Stepwise editing of a minibinder against a DUF5615 domain-containing protein

The target is a DUF5615 domain-containing protein from a Pseudomonadota bacterium.

Target sequence: MRFIIDENLPPRLATWLTGRGHDAVHVRQNDSLRSDDDVARFAVREGYTIVTKDSDFDPPRFGERVLQLGIGNCSNKALFAWLESNLDQAVARLVSGETYVVLD

Starting binder sequence: MRRLTAREVMGVLGLIEYLLAELERRPMSPKRKKRSLKIVDELFKYLAKFDPRDMFVQHAREDLEEIRREVRA

In silico complex, binder last:
């Protein structure tokens, strides 16, 4: 899948997802992506699913697809350990056509 | 304090990824440990020029702290 990682998540998440066969970028890799609306429009245009830690994209305003990580505040290490167990179910839901997926 | 550009972000990430790859090649010789810790120290110095409230800076510093712990372990 194609993922764009919101600013409040670690940039290494893009590398982690790429290592698992996805196409992933972090918003900080593009200097023109400054607001949530910029990110959402870009994601729709380029075919990315937005990965975010909070409800900044709830509800979607531009038809963007969203994966919201409901783990709360945690270290980067804890985030990756948690995703190791949970990402596959999120991907399956997105592939099935769900457009706003919350992993809790 | 200014915000890192996308190119600067990618440079910092490239060095962090290099350090993580070095940790995967265990056991680390004393020479590789010293080199890795020097890079960590230089990255901390570099990041100190930027706003500590920048989420990228916070995440990068967290990764560097973990790398330092693992090299020293």
């Amino acid at each position: 899948m194609r993922f764009i990682i919101d600013e409040n998540l670690p940039p290494r998440l893009a590398t982690w997802l790429t290592g698992r066969g996805h196409d992933a970028v972090h918003v900080r890799q593009n200097d023109s992506l400054r607001s949530d609306d910029d990110v959402a429009r870009f994601a729709v245009r380029e075919g990315y699913t937005i990965v975010t830690k909070d409800s900044d994209f709830d509800p979607p305003r531009f038809g963007e697809r969203v994966l919201q990580l409901g783990i709360g505040n945690c270290s980067n290490k804890a985030l990756f350990a948690w995703l190791e167990s949970n990402l596959d179910q999120a991907v399956a839901r997105l592939v099935s056509g769900e457009t706003y997926v919350v992993l809790d | 304090m200014r915000r890192l550009t996308a190119r600067e972000v990618m440079g910092v990430l490239g060095l962090i990824e290099y350090l993580l790859a070095e940790l995967e090649r265990r056991p680390m010789s004393p020479k590789r440990k010293k080199r890795s810790l020097k890079i960590v120290d230089e990255l901390f110095k570099y990041l100190a020029k930027f706003d500590p409230r920048d989420m990228f800076v916070q995440h990068a510093r967290e990764d560097l702290e973990e790398i330092r712990r693992e090299v020293r372990a």

All structures and binding outcomes described here are computed predictions, not measurements.

Step 1 applies p.Leu4Arg and p.Glu17Arg to the starting binder. Loop residue Leu4 forms a backbone hydrogen bond with target Arg28, and Glu17, in helix 1, rests against target Thr15. The calculation strongly disfavors the pair, and the starting design remains the current lead. No reliable complex emerges, possibly because the added positive charges are repelled by target Arg12 and Arg28.

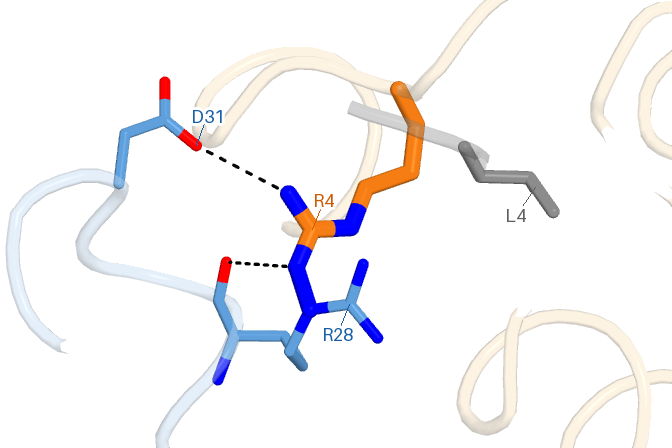
The p.Leu4Arg edit with target Arg28 and Asp31, showing the old side chain in gray, the new one in orange and target residues in blue. Here and below, any dashes link polar atoms that lie close in one sampled model; the description keeps to bonds found in a majority of the models.

Step 2 combines p.Asp54Ile and p.Glu62Lys. Loop residue Asp54 forms a salt bridge with target Arg28, while Glu62, in helix 3, touches target Ser75 and hydrogen-bonds to the Asn76 backbone. This variant is heavily disfavored. Its placement is uncertain; removing the partner of Arg28 and putting lysine near target Lys77 could each contribute.

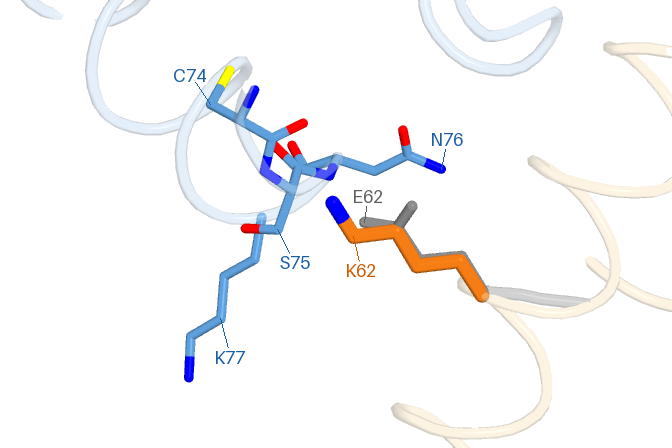
The p.Glu62Lys edit, overlaid on the earlier pose, with target Ser75, Asn76 and Lys77.

Step 3 makes p.Thr5Ser at a loop position that only grazes target Asp31. The edit is disfavored by the calculation. Serine makes the same marginal contact, and the salt bridge from binder Asp63 to target Arg12 disappears, a distant change that the local contacts do not explain.

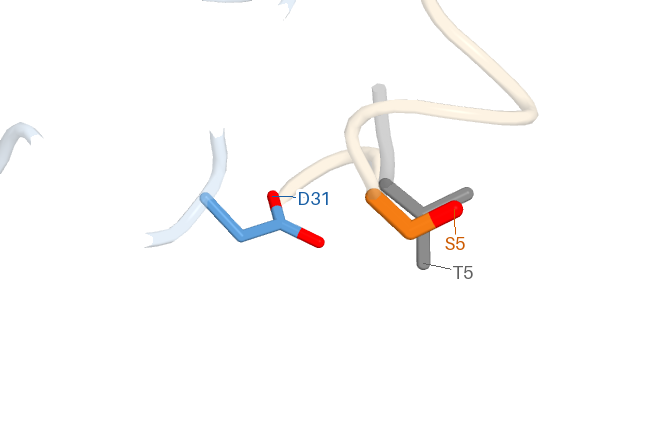
The p.Thr5Ser edit with target Asp31.

Step 4 introduces p.Leu13Asp in helix 1, where leucine lies against target Pro11. The calculation favors it, making this the current lead. Aspartate keeps the Pro11 contact, and binder Glu66 gains a salt bridge to target Arg12. A short acidic side chain probably suits the positive charge of that neighboring arginine.

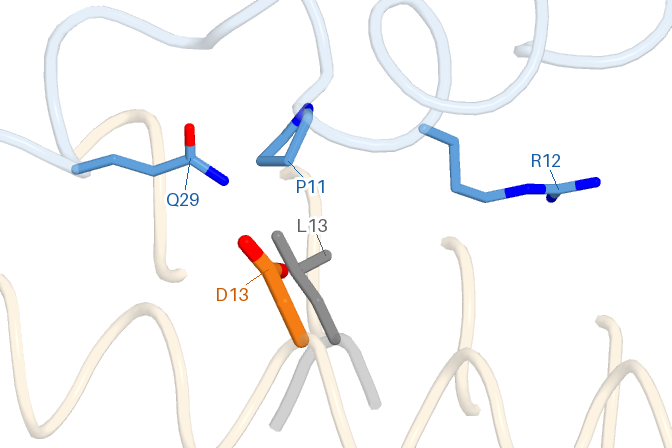
The p.Leu13Asp edit with target Pro11, Arg12 and Gln29.

Step 5 pairs p.Glu17Met with p.Met55Pro. In the current lead, Glu17 hydrogen-bonds to target Thr15, and Met55, at the start of helix 3, touches target Glu7. The pair is favored, and both edits are carried forward. Met17 lies against target Arg12 and Thr15, Pro55 retains the Glu7 contact, and binder Asp13 gains a hydrogen bond to the Arg12 backbone. Methionine may cover the nonpolar stem of the arginine while proline steadies the helix start, but their contributions cannot be separated.

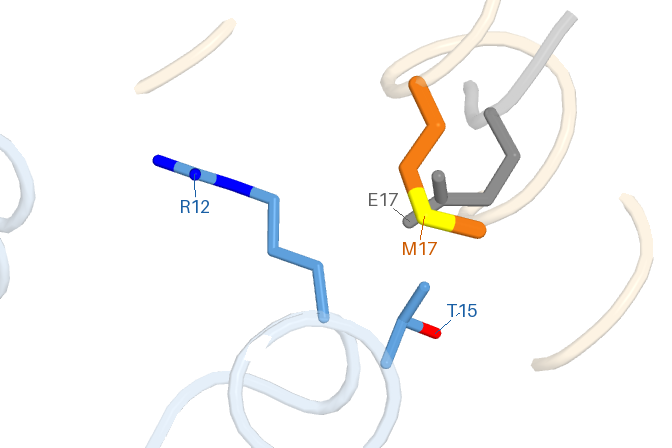
The p.Glu17Met edit with target Arg12 and Thr15.

Step 6 tests p.Arg3Ile. This loop arginine forms a salt bridge with target Glu7 and contacts target Arg28 and Arg34 despite their like charge. The calculation disfavors the replacement. Isoleucine merely brushes Arg28, suggesting that the reach and charge pairing of arginine outweigh the repulsion.

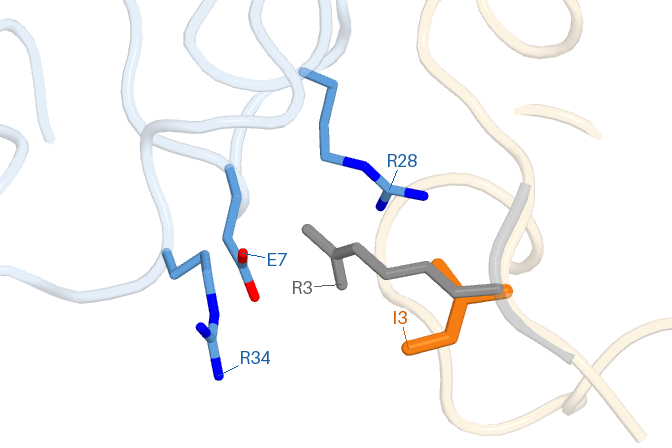
The p.Arg3Ile edit with target Glu7, Arg28 and Arg34.

Step 7 makes p.His59Asn and p.Glu62Gln in helix 3. His59 touches target Leu9 and Pro10 and hydrogen-bonds to Asn76 and the Asn8 backbone; Glu62 contacts target Ser75 and Asn76. Together the edits are favored, giving a new current lead. Asn59 still links Asn8 and Asn76 and touches Pro10, whereas Gln62 has no persistent target contact. The smaller amide may fit more easily, although several contacts are lost elsewhere and neither edit can be credited alone.

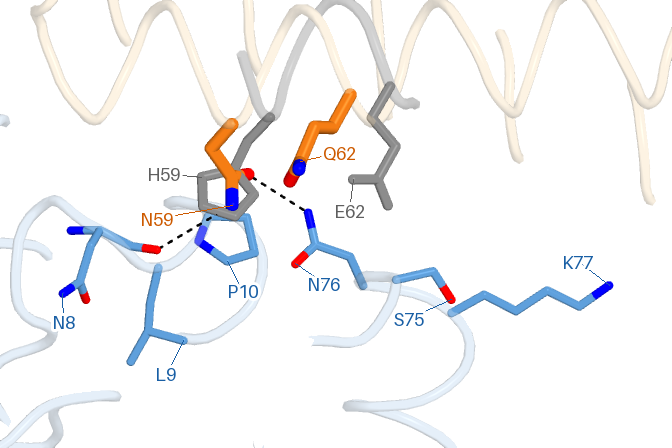
The p.His59Asn and p.Glu62Gln edits with target Asn8, Pro10, Ser75 and Asn76.

Step 8 combines p.Asp13Glu and p.Asp63Gln. Asp13 contacts target Pro11 and Arg12, while Asp63 forms a salt bridge with Arg12 and a hydrogen bond with target Asn76. The result is strongly disfavored. The model finds no dependable binding mode, perhaps because lengthening one acid and neutralizing the other disrupts the arrangement around Arg12.

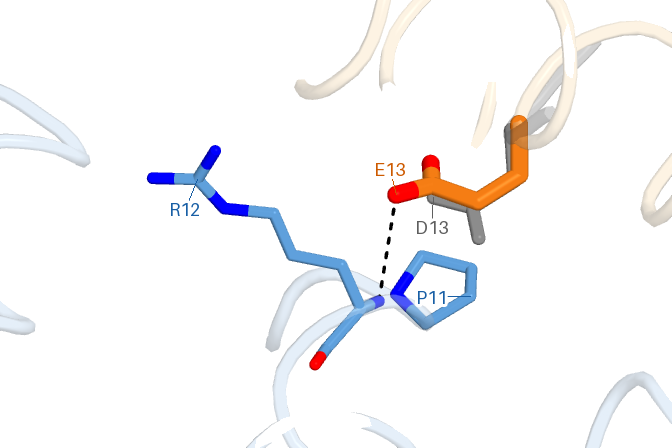
The p.Asp13Glu edit with target Pro11 and Arg12.

Step 9 introduces p.Asp54Asn and p.Glu66Lys. Asp54 pairs with target Arg28, and Glu66 now only skims target Ser75 and Lys77. The calculation disfavors this variant by a wide margin. It has no well-defined pose and, like the step 2 variant, both loses the charge at position 54 and gains a lysine near Lys77, so either could be responsible.

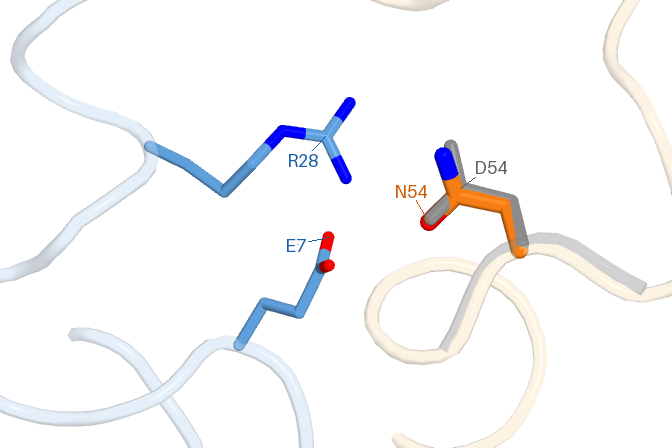
The p.Asp54Asn edit, overlaid on the earlier pose, with target Glu7 and Arg28.

Step 10 makes p.Leu4Tyr and p.Glu70Gln. Leu4 bonds to target Arg28 through the backbone, and Glu70, in helix 3, forms a salt bridge with target Lys77. These edits are strongly disfavored. Tyr4 preserves the backbone bond, but Gln70 no longer holds the target. The missing salt bridge is a plausible cause, though a cost from tyrosine cannot be excluded.

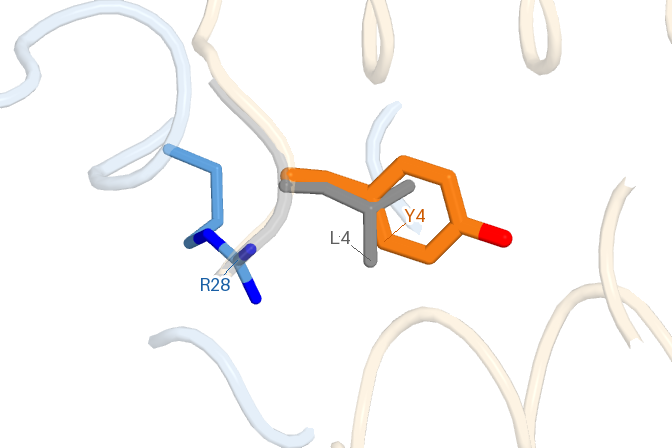
The p.Leu4Tyr edit with target Arg28.

Step 11 tests p.Phe56Gln in helix 3, where the ring sits against target Pro11. The calculation is essentially indifferent, and the current lead keeps Phe56. Glutamine touches target Pro11, His26 and Arg28 and hydrogen-bonds to the backbone of Glu7 and Leu9. These polar contacts may simply offset the loss of aromatic packing.

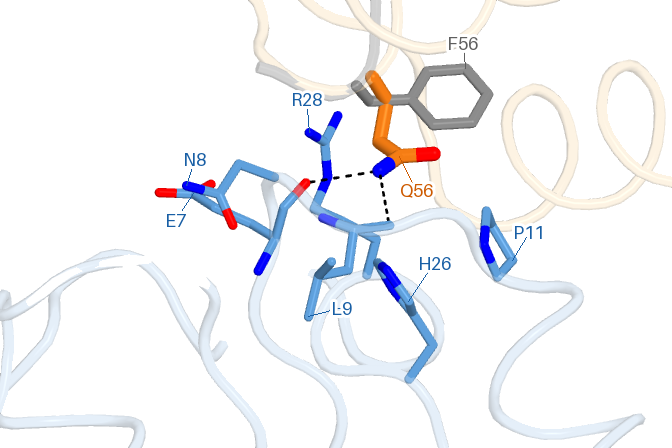
The p.Phe56Gln edit with target Glu7, Leu9, Pro11, His26 and Arg28.

Step 12 applies p.Asp13Leu and p.Pro55Met, restoring two starting residues. Asp13 contacts target Pro11 and Arg12, and Pro55 touches target Glu7 and Asn8. The combination is heavily disfavored. Met55 keeps the contacts of proline, but Leu13 touches target Pro11 and Gln29 and leaves Arg12. Binder Met17 also loses Arg12, as does the Asp63 salt bridge, and the Asn59 bond to target Asn76 breaks. Together with step 4, this suggests that Asp13 helps position the binder around Arg12.

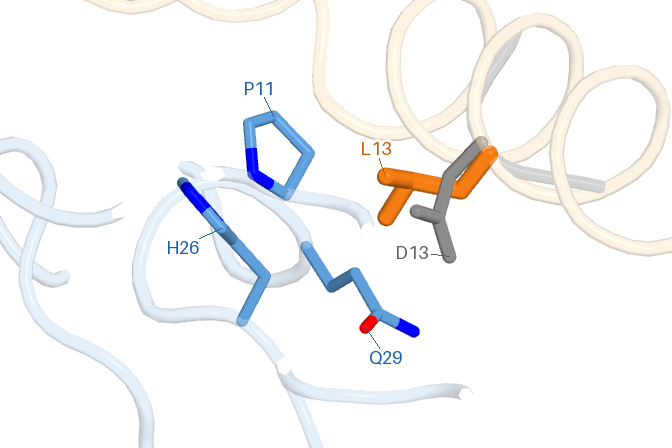
The p.Asp13Leu edit with target Pro11, His26 and Gln29, with the earlier binder overlaid on the new pose.

Step 13 makes p.Asn59Glu, replacing the residue that touches target Pro10 and links Asn8 to Asn76. The calculation strongly disfavors this single edit. No trustworthy complex is predicted. Unlike histidine and asparagine, glutamate normally cannot donate a side-chain hydrogen bond to a backbone carbonyl, and it brings negative charge near target Glu7.

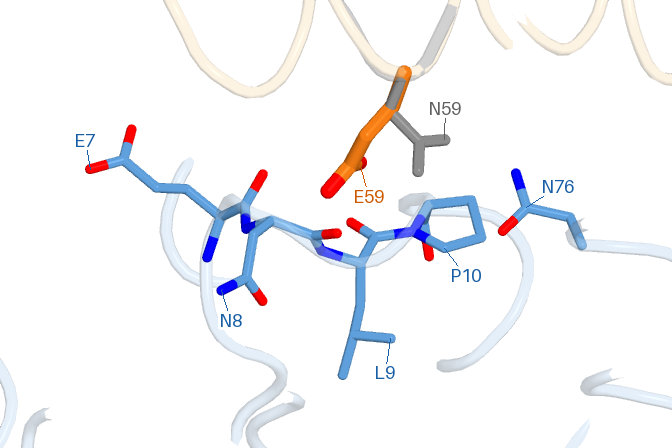
The p.Asn59Glu edit, overlaid on the earlier pose, with target Glu7, Asn8, Pro10 and Asn76.

Step 14 pairs p.Met10Phe with p.Asn59Lys. Met10, in helix 1, lies against target Gln29, and Asn59 bridges target Asn8 and Asn76. The pair is disfavored by a large margin. The binder cannot be placed reliably. Position 59 may accept neither charge on a long side chain, although the rigid ring at position 10 could also interfere.

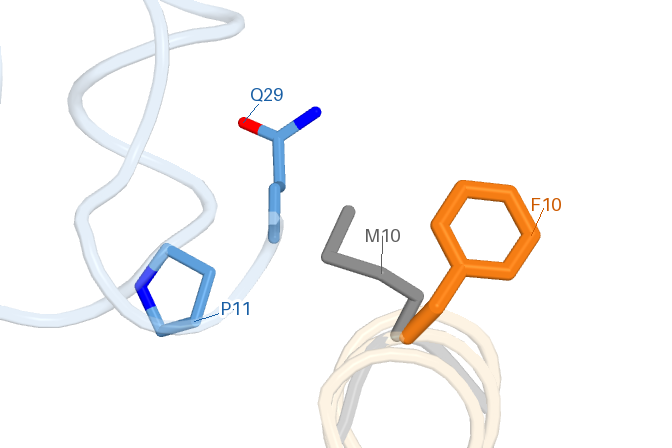
The p.Met10Phe edit, overlaid on the earlier pose, with target Pro11 and Gln29.

Step 15 introduces p.Val9Thr and p.Phe56Trp. Val9, in helix 1, rests on target Arg28, and Phe56 on target Pro11. The calculation strongly disfavors the variant. Thr9 hydrogen-bonds to the Arg28 backbone and Trp56 reaches both Pro11 and Arg28, but binder Asp13 loses target Arg12 and Asn59 loses its bond to target Asn76. The larger ring or the new hydroxyl may pull the binder out of register.

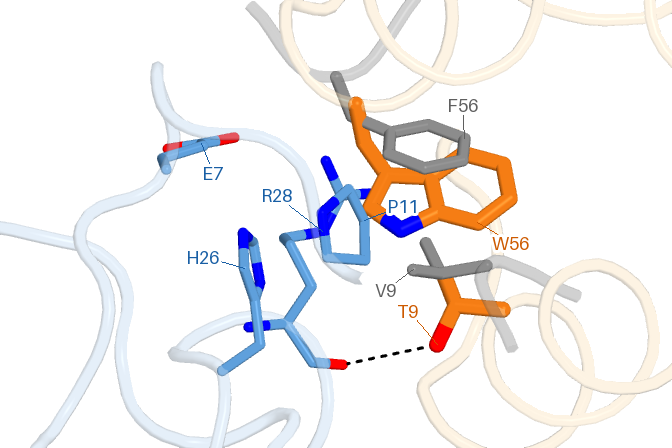
The p.Val9Thr and p.Phe56Trp edits with target Glu7, Pro11, His26 and Arg28.

Step 16 combines p.Ile16Val and p.Leu20Met in helix 1. Ile16 lightly touches target Arg12, and Leu20 packs against it. The edits are disfavored. Both replacements make much the same contacts as before, leaving the result unexplained.

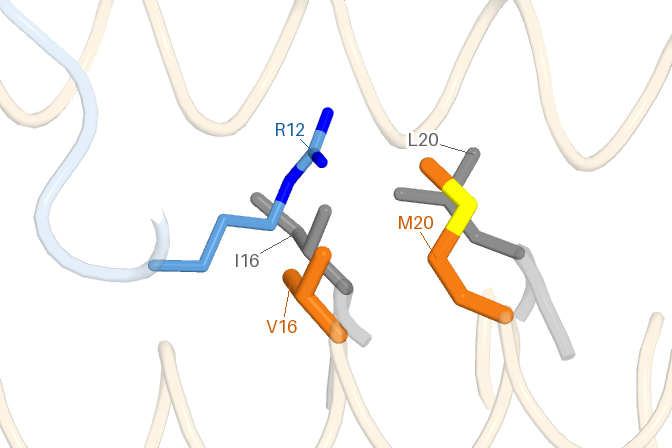
The p.Ile16Val and p.Leu20Met edits with target Arg12.

The best design overall comes from step 7 and carries p.Leu13Asp, p.Glu17Met, p.Met55Pro, p.His59Asn and p.Glu62Gln. The calculation strongly favors it over the start and predicts its interface with confidence.

Final binder sequence: MRRLTAREVMGVDGLIMYLLAELERRPMSPKRKKRSLKIVDELFKYLAKFDPRDPFVQNARQDLEEIRREVRA

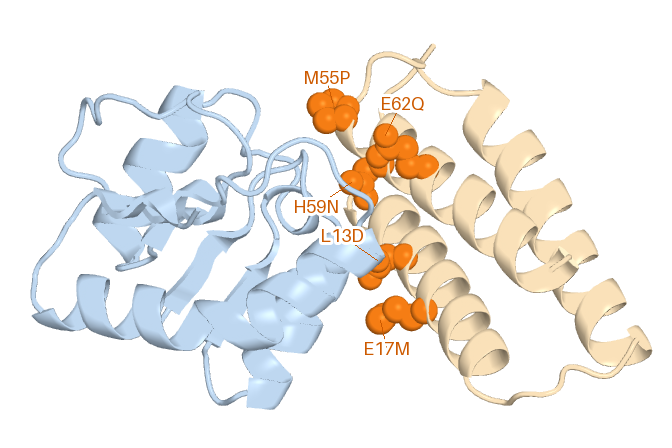
The final complex, with the target in pale blue, the binder in pale orange and side chains that differ from the start as orange spheres.

The predictions favor a binder that surrounds target Arg12 with short acids at positions 13 and 63 and nonpolar side chains at 17 and 20, and that offers Asp54 to target Arg28 and Glu70 to target Lys77. They also favor a compact, neutral hydrogen-bonding residue at 59, between target Asn8 and Asn76. Single edits support Asp13, Asn59, Arg3 and Thr5 over the alternatives tested alone; the other preferences rest on combined edits. Binder Val9, Met10 and Pro55 supply further packing, and position 56, against target Pro11, accepts phenylalanine or glutamine about equally. The calculations argue against removing the acids that pair with the target's basic residues, adding positive charge near those residues, charging position 59, or gaining peripheral contacts at the expense of those with Arg12 and Asn76.